# Designing a Minibinder for a Gastropod Leucine-Rich Repeat Protein

The target was a disease resistance R13L4/SHOC-2-like leucine-rich repeat (LRR) domain-containing protein from Gastropoda, possibly represented here by just one domain.

Target sequence: MDLLEIEKLVMQAAMRGDEIVNLSHRGITIITDSLRKLVNTKKLSLNDNKLLMPPTELSAMTKLEELVLDHNQLTVFPPGVGKLKNLMYLSICYNPLGMLPSDIGQLTSLTQLWLVECQLMNIPREIGNLHNLEKLSLRCNNLSSFPKEFYKLQKLRWLCFAENYFQELSSELANLTSLSYVNMNHNRFEDIPECFSELPKLTSLNMKGNYIQTVSDDMLLSLSNLTKFDLRDNQIVTKPTHWKGLEYILIGETGSDIISADSDSEGRFKVMNDTSTDNESNNLDEESEECCEECSEEENTFQKED

The site spanned a row of strands and their neighboring loops. It included the target's aromatic Tyr89, Trp114, Trp158 and Tyr181, acidic Glu66 and Asp70, and basic Lys135, Arg139, Arg157 and Lys228. The binder was a helical protein of 74 residues.

Starting design: MRREPARDFVEDVMDIADRAASYHDDDAARDLYRRLRDFFDEHGFDSLSRREAWDLIDLADDVVDYFFDDRRFR

All structures and binding outcomes below are computed predictions, and none comes from an assay.

## Helix 1 and its partners on helix 3 and the tail

The first candidate changed binder Arg19 to Tyr and Asp69 to Gly. Arg19 had formed a salt bridge with target Glu66 and rested on Tyr89, while Asp69 had no lasting contact. The predicted hold on the target was neither tighter nor looser, so the starting design stayed. Tyr19 lay against target Glu66, Tyr89 and Gln112, and the Gly69 backbone hydrogen-bonded to Tyr94. These gains may have offset the salt bridges lost at binder positions 19 and 61.

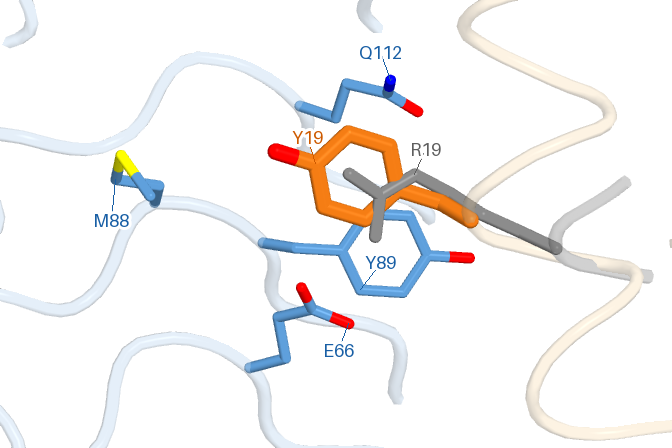
Arg19 to Tyr near target Glu66, Tyr89 and Gln112, with the old side chain gray, the new one orange and target residues blue. The close-ups each come from a single predicted structure, whose polar contacts are dashed; the description keeps to bonds found in a majority of the models.

Next, binder Ile16 to Ala was paired with Asp69 to Gly. Ile16 had nestled against target Trp114, Lys135 and Trp158. Here the substitutions lowered predicted binding sharply, and no reliable complex emerged. Since Gly69 had been tolerated before, the likelier cause was that alanine was too small to cover the tryptophans.

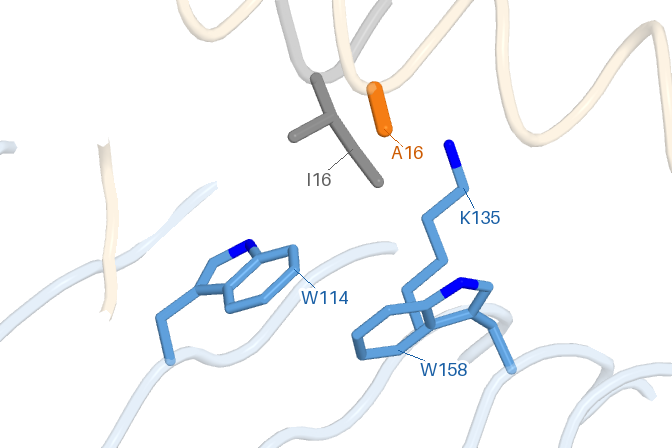
Ile16 to Ala, with target Trp114, Lys135 and Trp158.

Another candidate changed binder Phe9 to Tyr and Phe73 to Tyr. Phe9 had touched target Trp158 and Tyr181, and Phe73 had touched His71. With both in place, predicted binding fell. Tyr9 met target Tyr181 and Ser204, but both it and binder Val13 lost Trp158, while Tyr73 only grazed Phe302. Uncovering Trp158 may have been costly, though either substitution could have been responsible.

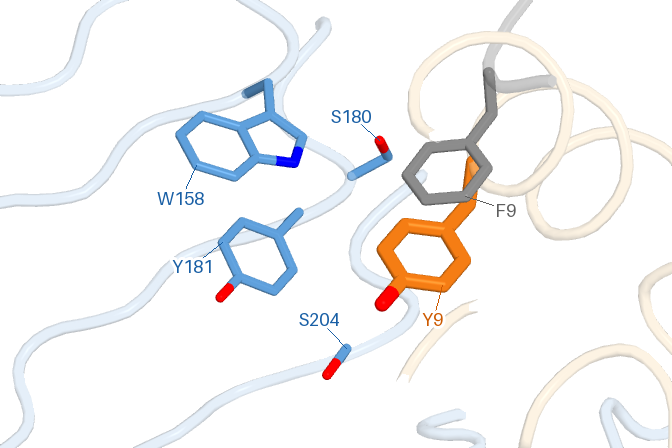
Phe9 to Tyr, with target Trp158, Ser180, Tyr181 and Ser204.

Binder Phe73 to Tyr was then combined with Arg50 to Ile. Arg50 had hydrogen-bonded to the backbone of target Leu226 and leaned on Tyr248. This variant was a worse predicted binder than the best design so far. Neither new residue kept a steady contact. Isoleucine cannot donate arginine's side-chain hydrogen bond, but Tyr73, shared with the previous candidate, was also suspect.

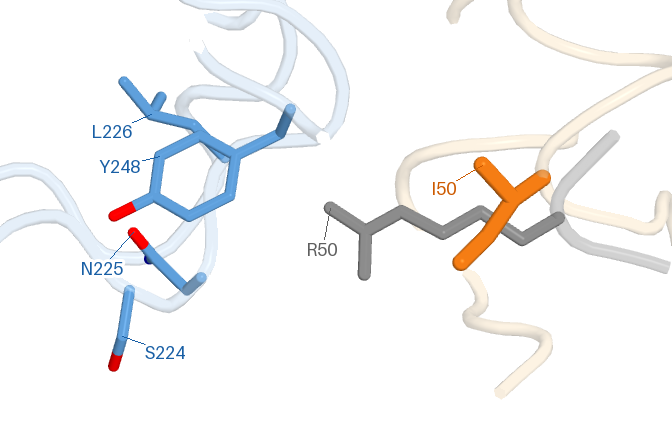
Arg50 to Ile, with target Asn225, Leu226 and Tyr248.

The next substitutions were binder Ile16 to Gln, at the target's tryptophans, and Asp61 to Ala. Asp61 had touched target Tyr181 and formed a salt bridge with Lys228. The modelled hold was far looser, with no dependable placement of the binder. Position 16 plausibly needed both bulk and hydrophobicity, although the missing acid could have contributed.

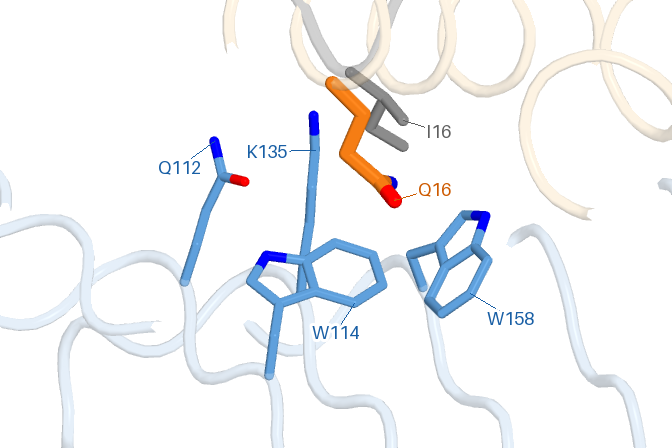
Ile16 to Gln, with target Gln112, Trp114, Lys135 and Trp158.

Binder Asp12 to Arg came with Phe68 to Tyr. Asp12 had formed salt bridges with target Lys135 and Arg157, and Phe68 had rested on Trp114. Here predicted binding dropped steeply, and the binder's position became uncertain. A positive charge facing basic residues probably caused repulsion, but the added hydroxyl was not tested separately.

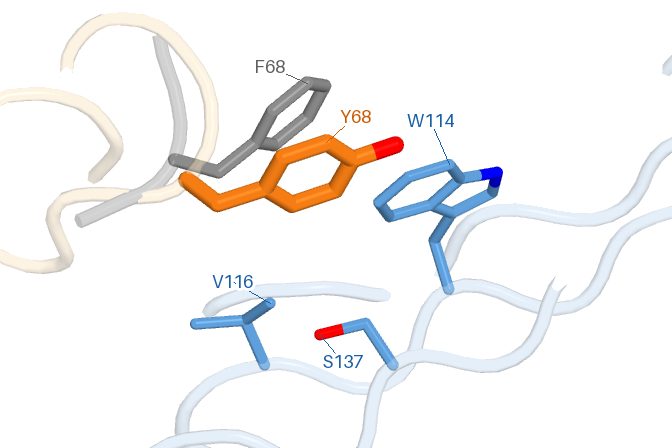
Phe68 to Tyr in superposition, with target Trp114, Val116 and Ser137.

The following candidate changed binder Tyr23 to Arg and Asp61 to Asn. Tyr23 had hydrogen-bonded to target Glu66, made a backbone hydrogen bond with Asn47 and touched Val68; Asp61 had paired with Lys228. With these in place, predicted binding rose, and this became the best design so far. In a different binding orientation, Arg23 kept Val68, formed a salt bridge with target Asp70 and hydrogen-bonded to Tyr89. Asn61 merely brushed Lys228. Arginine's reach and charge seemed suited to this acidic patch, though the gain belonged to the pair.

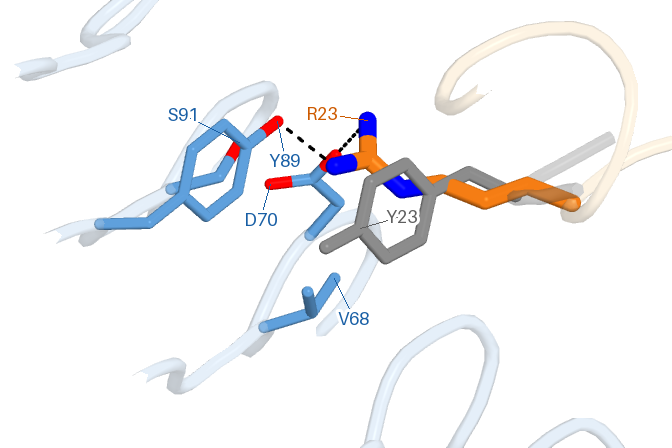
Tyr23 to Arg in superposition, with target Val68, Asp70, Tyr89 and Ser91.

## The end of helix 3 and the tail

On that new background, binder Arg71 went to His and Arg74 to Leu. Arg71 had only grazed target Cys291, and Arg74 had leaned on Tyr94. The variant was a better predicted binder than the best design so far and replaced it. His71 made no lasting contact, but Leu74 settled on target Trp114 and made a backbone hydrogen bond with Arg139. Binder Phe68 gained contact with Trp114 and Trp158, and Arg23 with Tyr89. Better burial of the tryptophans, and less positive charge near Arg139, may both have helped.

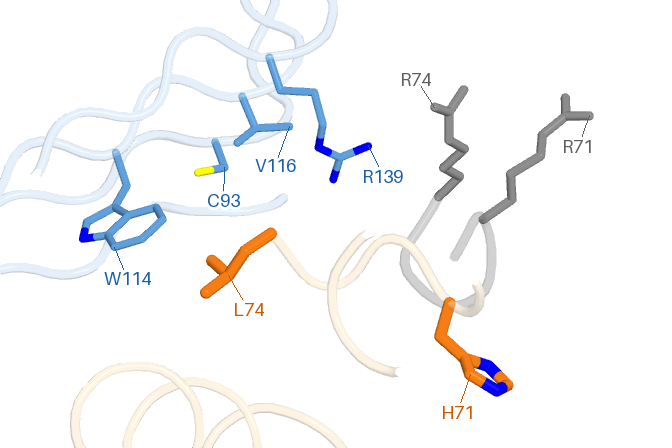
Arg74 to Leu and Arg71 to His in superposition, with target Trp114, Val116 and Arg139.

Later candidates inherited all four accepted substitutions. One changed binder Pro5 to Asn and Phe68, which lay on those tryptophans, to Gln. Pro5 had lightly touched target Ser180, Lys201 and Thr203. The predicted hold was about unchanged, and neither substitution was kept. Asn5 remained peripheral, while Gln68 hydrogen-bonded to target Tyr181, perhaps compensating for the lost aromatic packing.

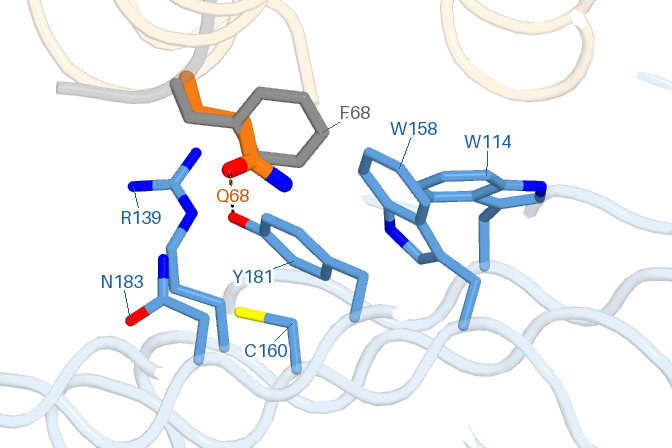
Phe68 to Gln, with target Trp114, Trp158 and Tyr181.

## The two termini and the middle of helix 1

Binder Arg19, the partner of target Glu66 and Tyr89, was changed to His, alongside Arg72 to Phe. Arg72 had formed a salt bridge with target Glu163 and a backbone hydrogen bond with Tyr94, while lying against the like-charged Arg139. Here the pair kept predicted binding steady and was not adopted. His19 hydrogen-bonded to Glu66 and stayed on Tyr89, and Phe72 retained Tyr94 and Arg139. Relief from repulsion may have balanced the lost salt bridges.

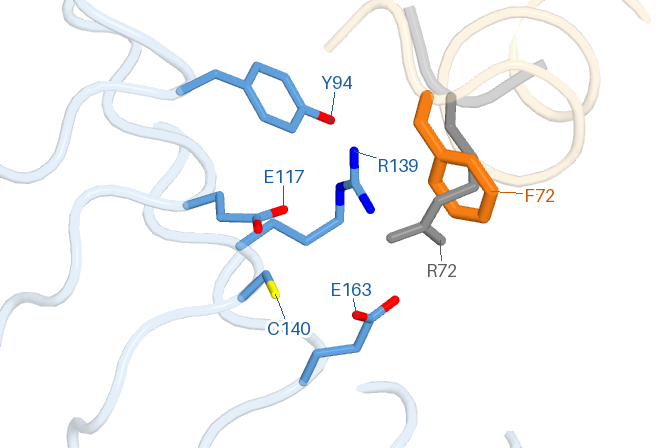
Arg72 to Phe, with target Tyr94, Arg139 and Glu163.

Binder Arg72 to Phe returned with Ala29 to Leu. Ala29, in helix 2, had made no steady target contact. With these in place, predicted binding fell greatly, and no trustworthy arrangement was found. The contacts did not explain this. Phe72 had just been tolerated, so the larger leucine may have disturbed the binder's own fold.

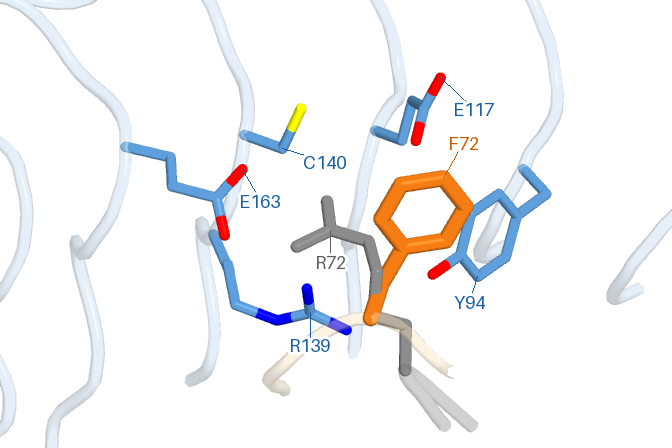
Arg72 to Phe in superposition, with target Tyr94, Arg139 and Glu163.

The next candidate combined binder Arg2 to Ser with Arg19 to Tyr. Arg2 had hydrogen-bonded to the backbone of target Pro200 and Leu202 and rested on Asn225; Arg19 had paired with Glu66. The variant was predicted to bind worse than the best design so far. Ser2 scarcely reached Asn225, while Tyr19 lay on Glu66 and Tyr89. Tyr19 had been tolerated on the earlier background, which pointed tentatively to the lost hydrogen bonds of Arg2.

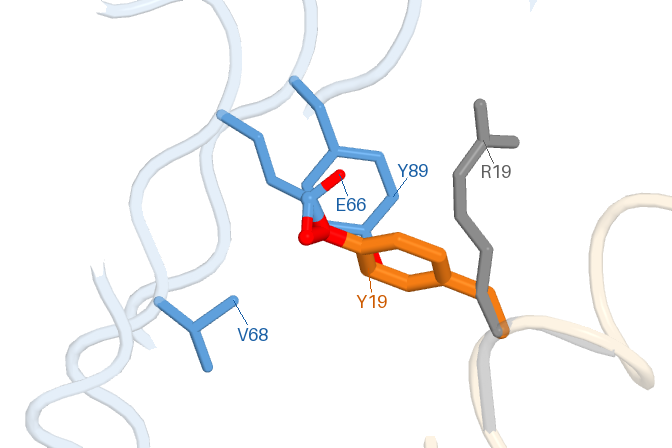
Arg19 to Tyr in superposition, with target Glu66, Val68 and Tyr89.

Binder Arg19 to His was also tried with Ser49 to Thr, a loop position without steady target contact. The modelled hold was neither tighter nor looser, so the best design so far stood. Thr49 stayed clear of the target, and His19 again hydrogen-bonded to Glu66 and touched Tyr89. A hydrogen bond apparently could stand in for this salt bridge.

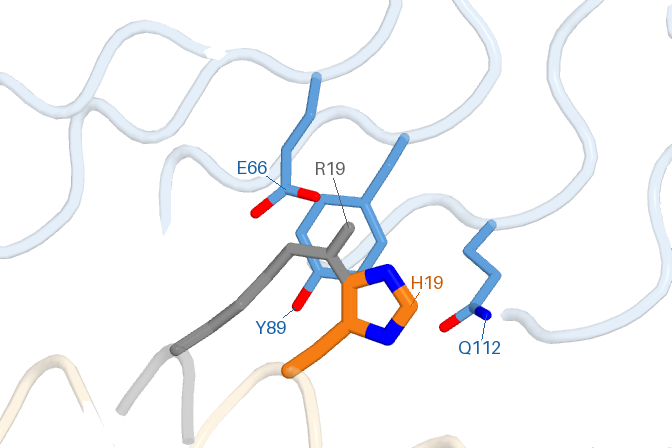
Arg19 to His, with target Glu66, Tyr89 and Gln112.

Binder Arg2 to Leu and Arg72 to Phe then replaced the arginines that had engaged target Pro200 and Leu202, and Tyr94, Arg139 and Glu163, respectively. Here the substitutions lowered predicted binding drastically. The binder sat differently, and neither new residue held a contact. Like serine, leucine presumably could not reproduce the long-reaching hydrogen bonds of Arg2, although Phe72 may have compounded the loss.

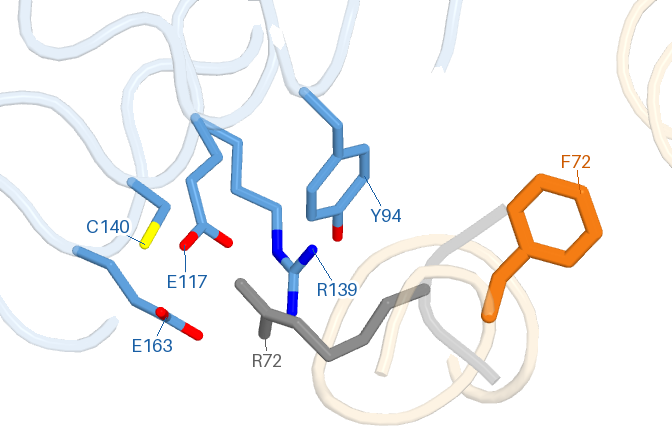
Arg72 to Phe, with target Tyr94, Arg139 and Glu163.

Binder Arg72 to Gln was paired with Leu74 to Asp. Both old residues had contacted target Arg139, with Arg72 also bridging to Glu163 and Leu74 covering Trp114. With these in place, predicted binding stayed level, and they were not retained. Gln72 hydrogen-bonded to Arg139 and kept its backbone bond with Tyr94. Asp74 formed a salt bridge with Arg139 and touched Trp114 and Val116. Better charge matching may have been offset by losing the Glu163 bridge and the contact of binder Phe68 with Trp114.

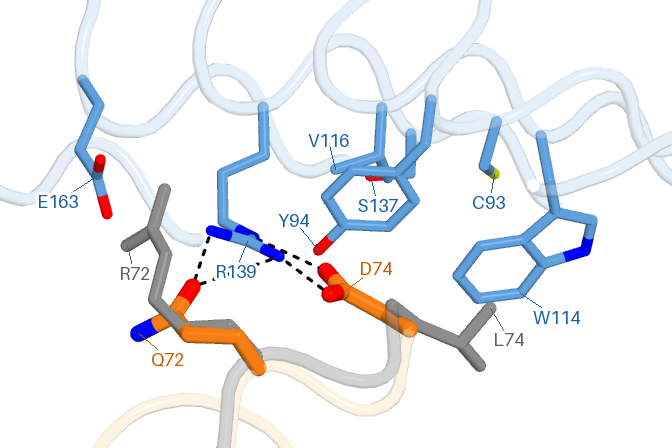
Arg72 to Gln and Leu74 to Asp, with target Tyr94, Trp114, Arg139 and Glu163.

## The whole interface

The best design overall carried Tyr23 to Arg, Asp61 to Asn, Arg71 to His and Arg74 to Leu. It was predicted to bind far better than the starting design, with a confidently modelled interface.

Final design: MRREPARDFVEDVMDIADRAASRHDDDAARDLYRRLRDFFDEHGFDSLSRREAWDLIDLANDVVDYFFDDHRFL

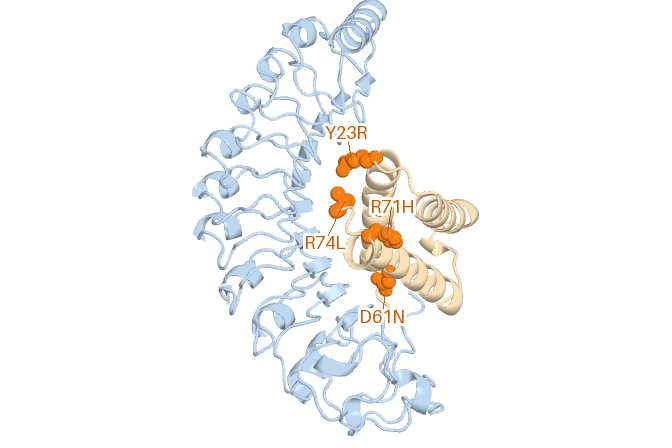
The whole final complex, with the target pale blue, the binder pale orange and side chains that differ from the start as orange spheres.

The predictions favored a hydrophobic center, with binder Phe9, Val13, Ile16, Phe68 and Leu74 covering target Trp114, Trp158 and Tyr181. Around it they favored complementary polar groups: binder Asp12 and Asp15 at target Lys135, Asp12 also at Arg157, Asp65 at Lys228, Arg23 at Asp70, and Arg2 at the backbone of Pro200 and Leu202. Binder position 19 accepted Arg or His beside target Glu66, and positions 68, 72 and 74 accepted polar residues that found partners.

Because substitutions came in pairs, the cautions remain inferences. The predictions argued against a small or polar residue at binder position 16, a positive charge at 12, replacing Arg2 or Arg50, tyrosine at 9 or 73, and added bulk at 29.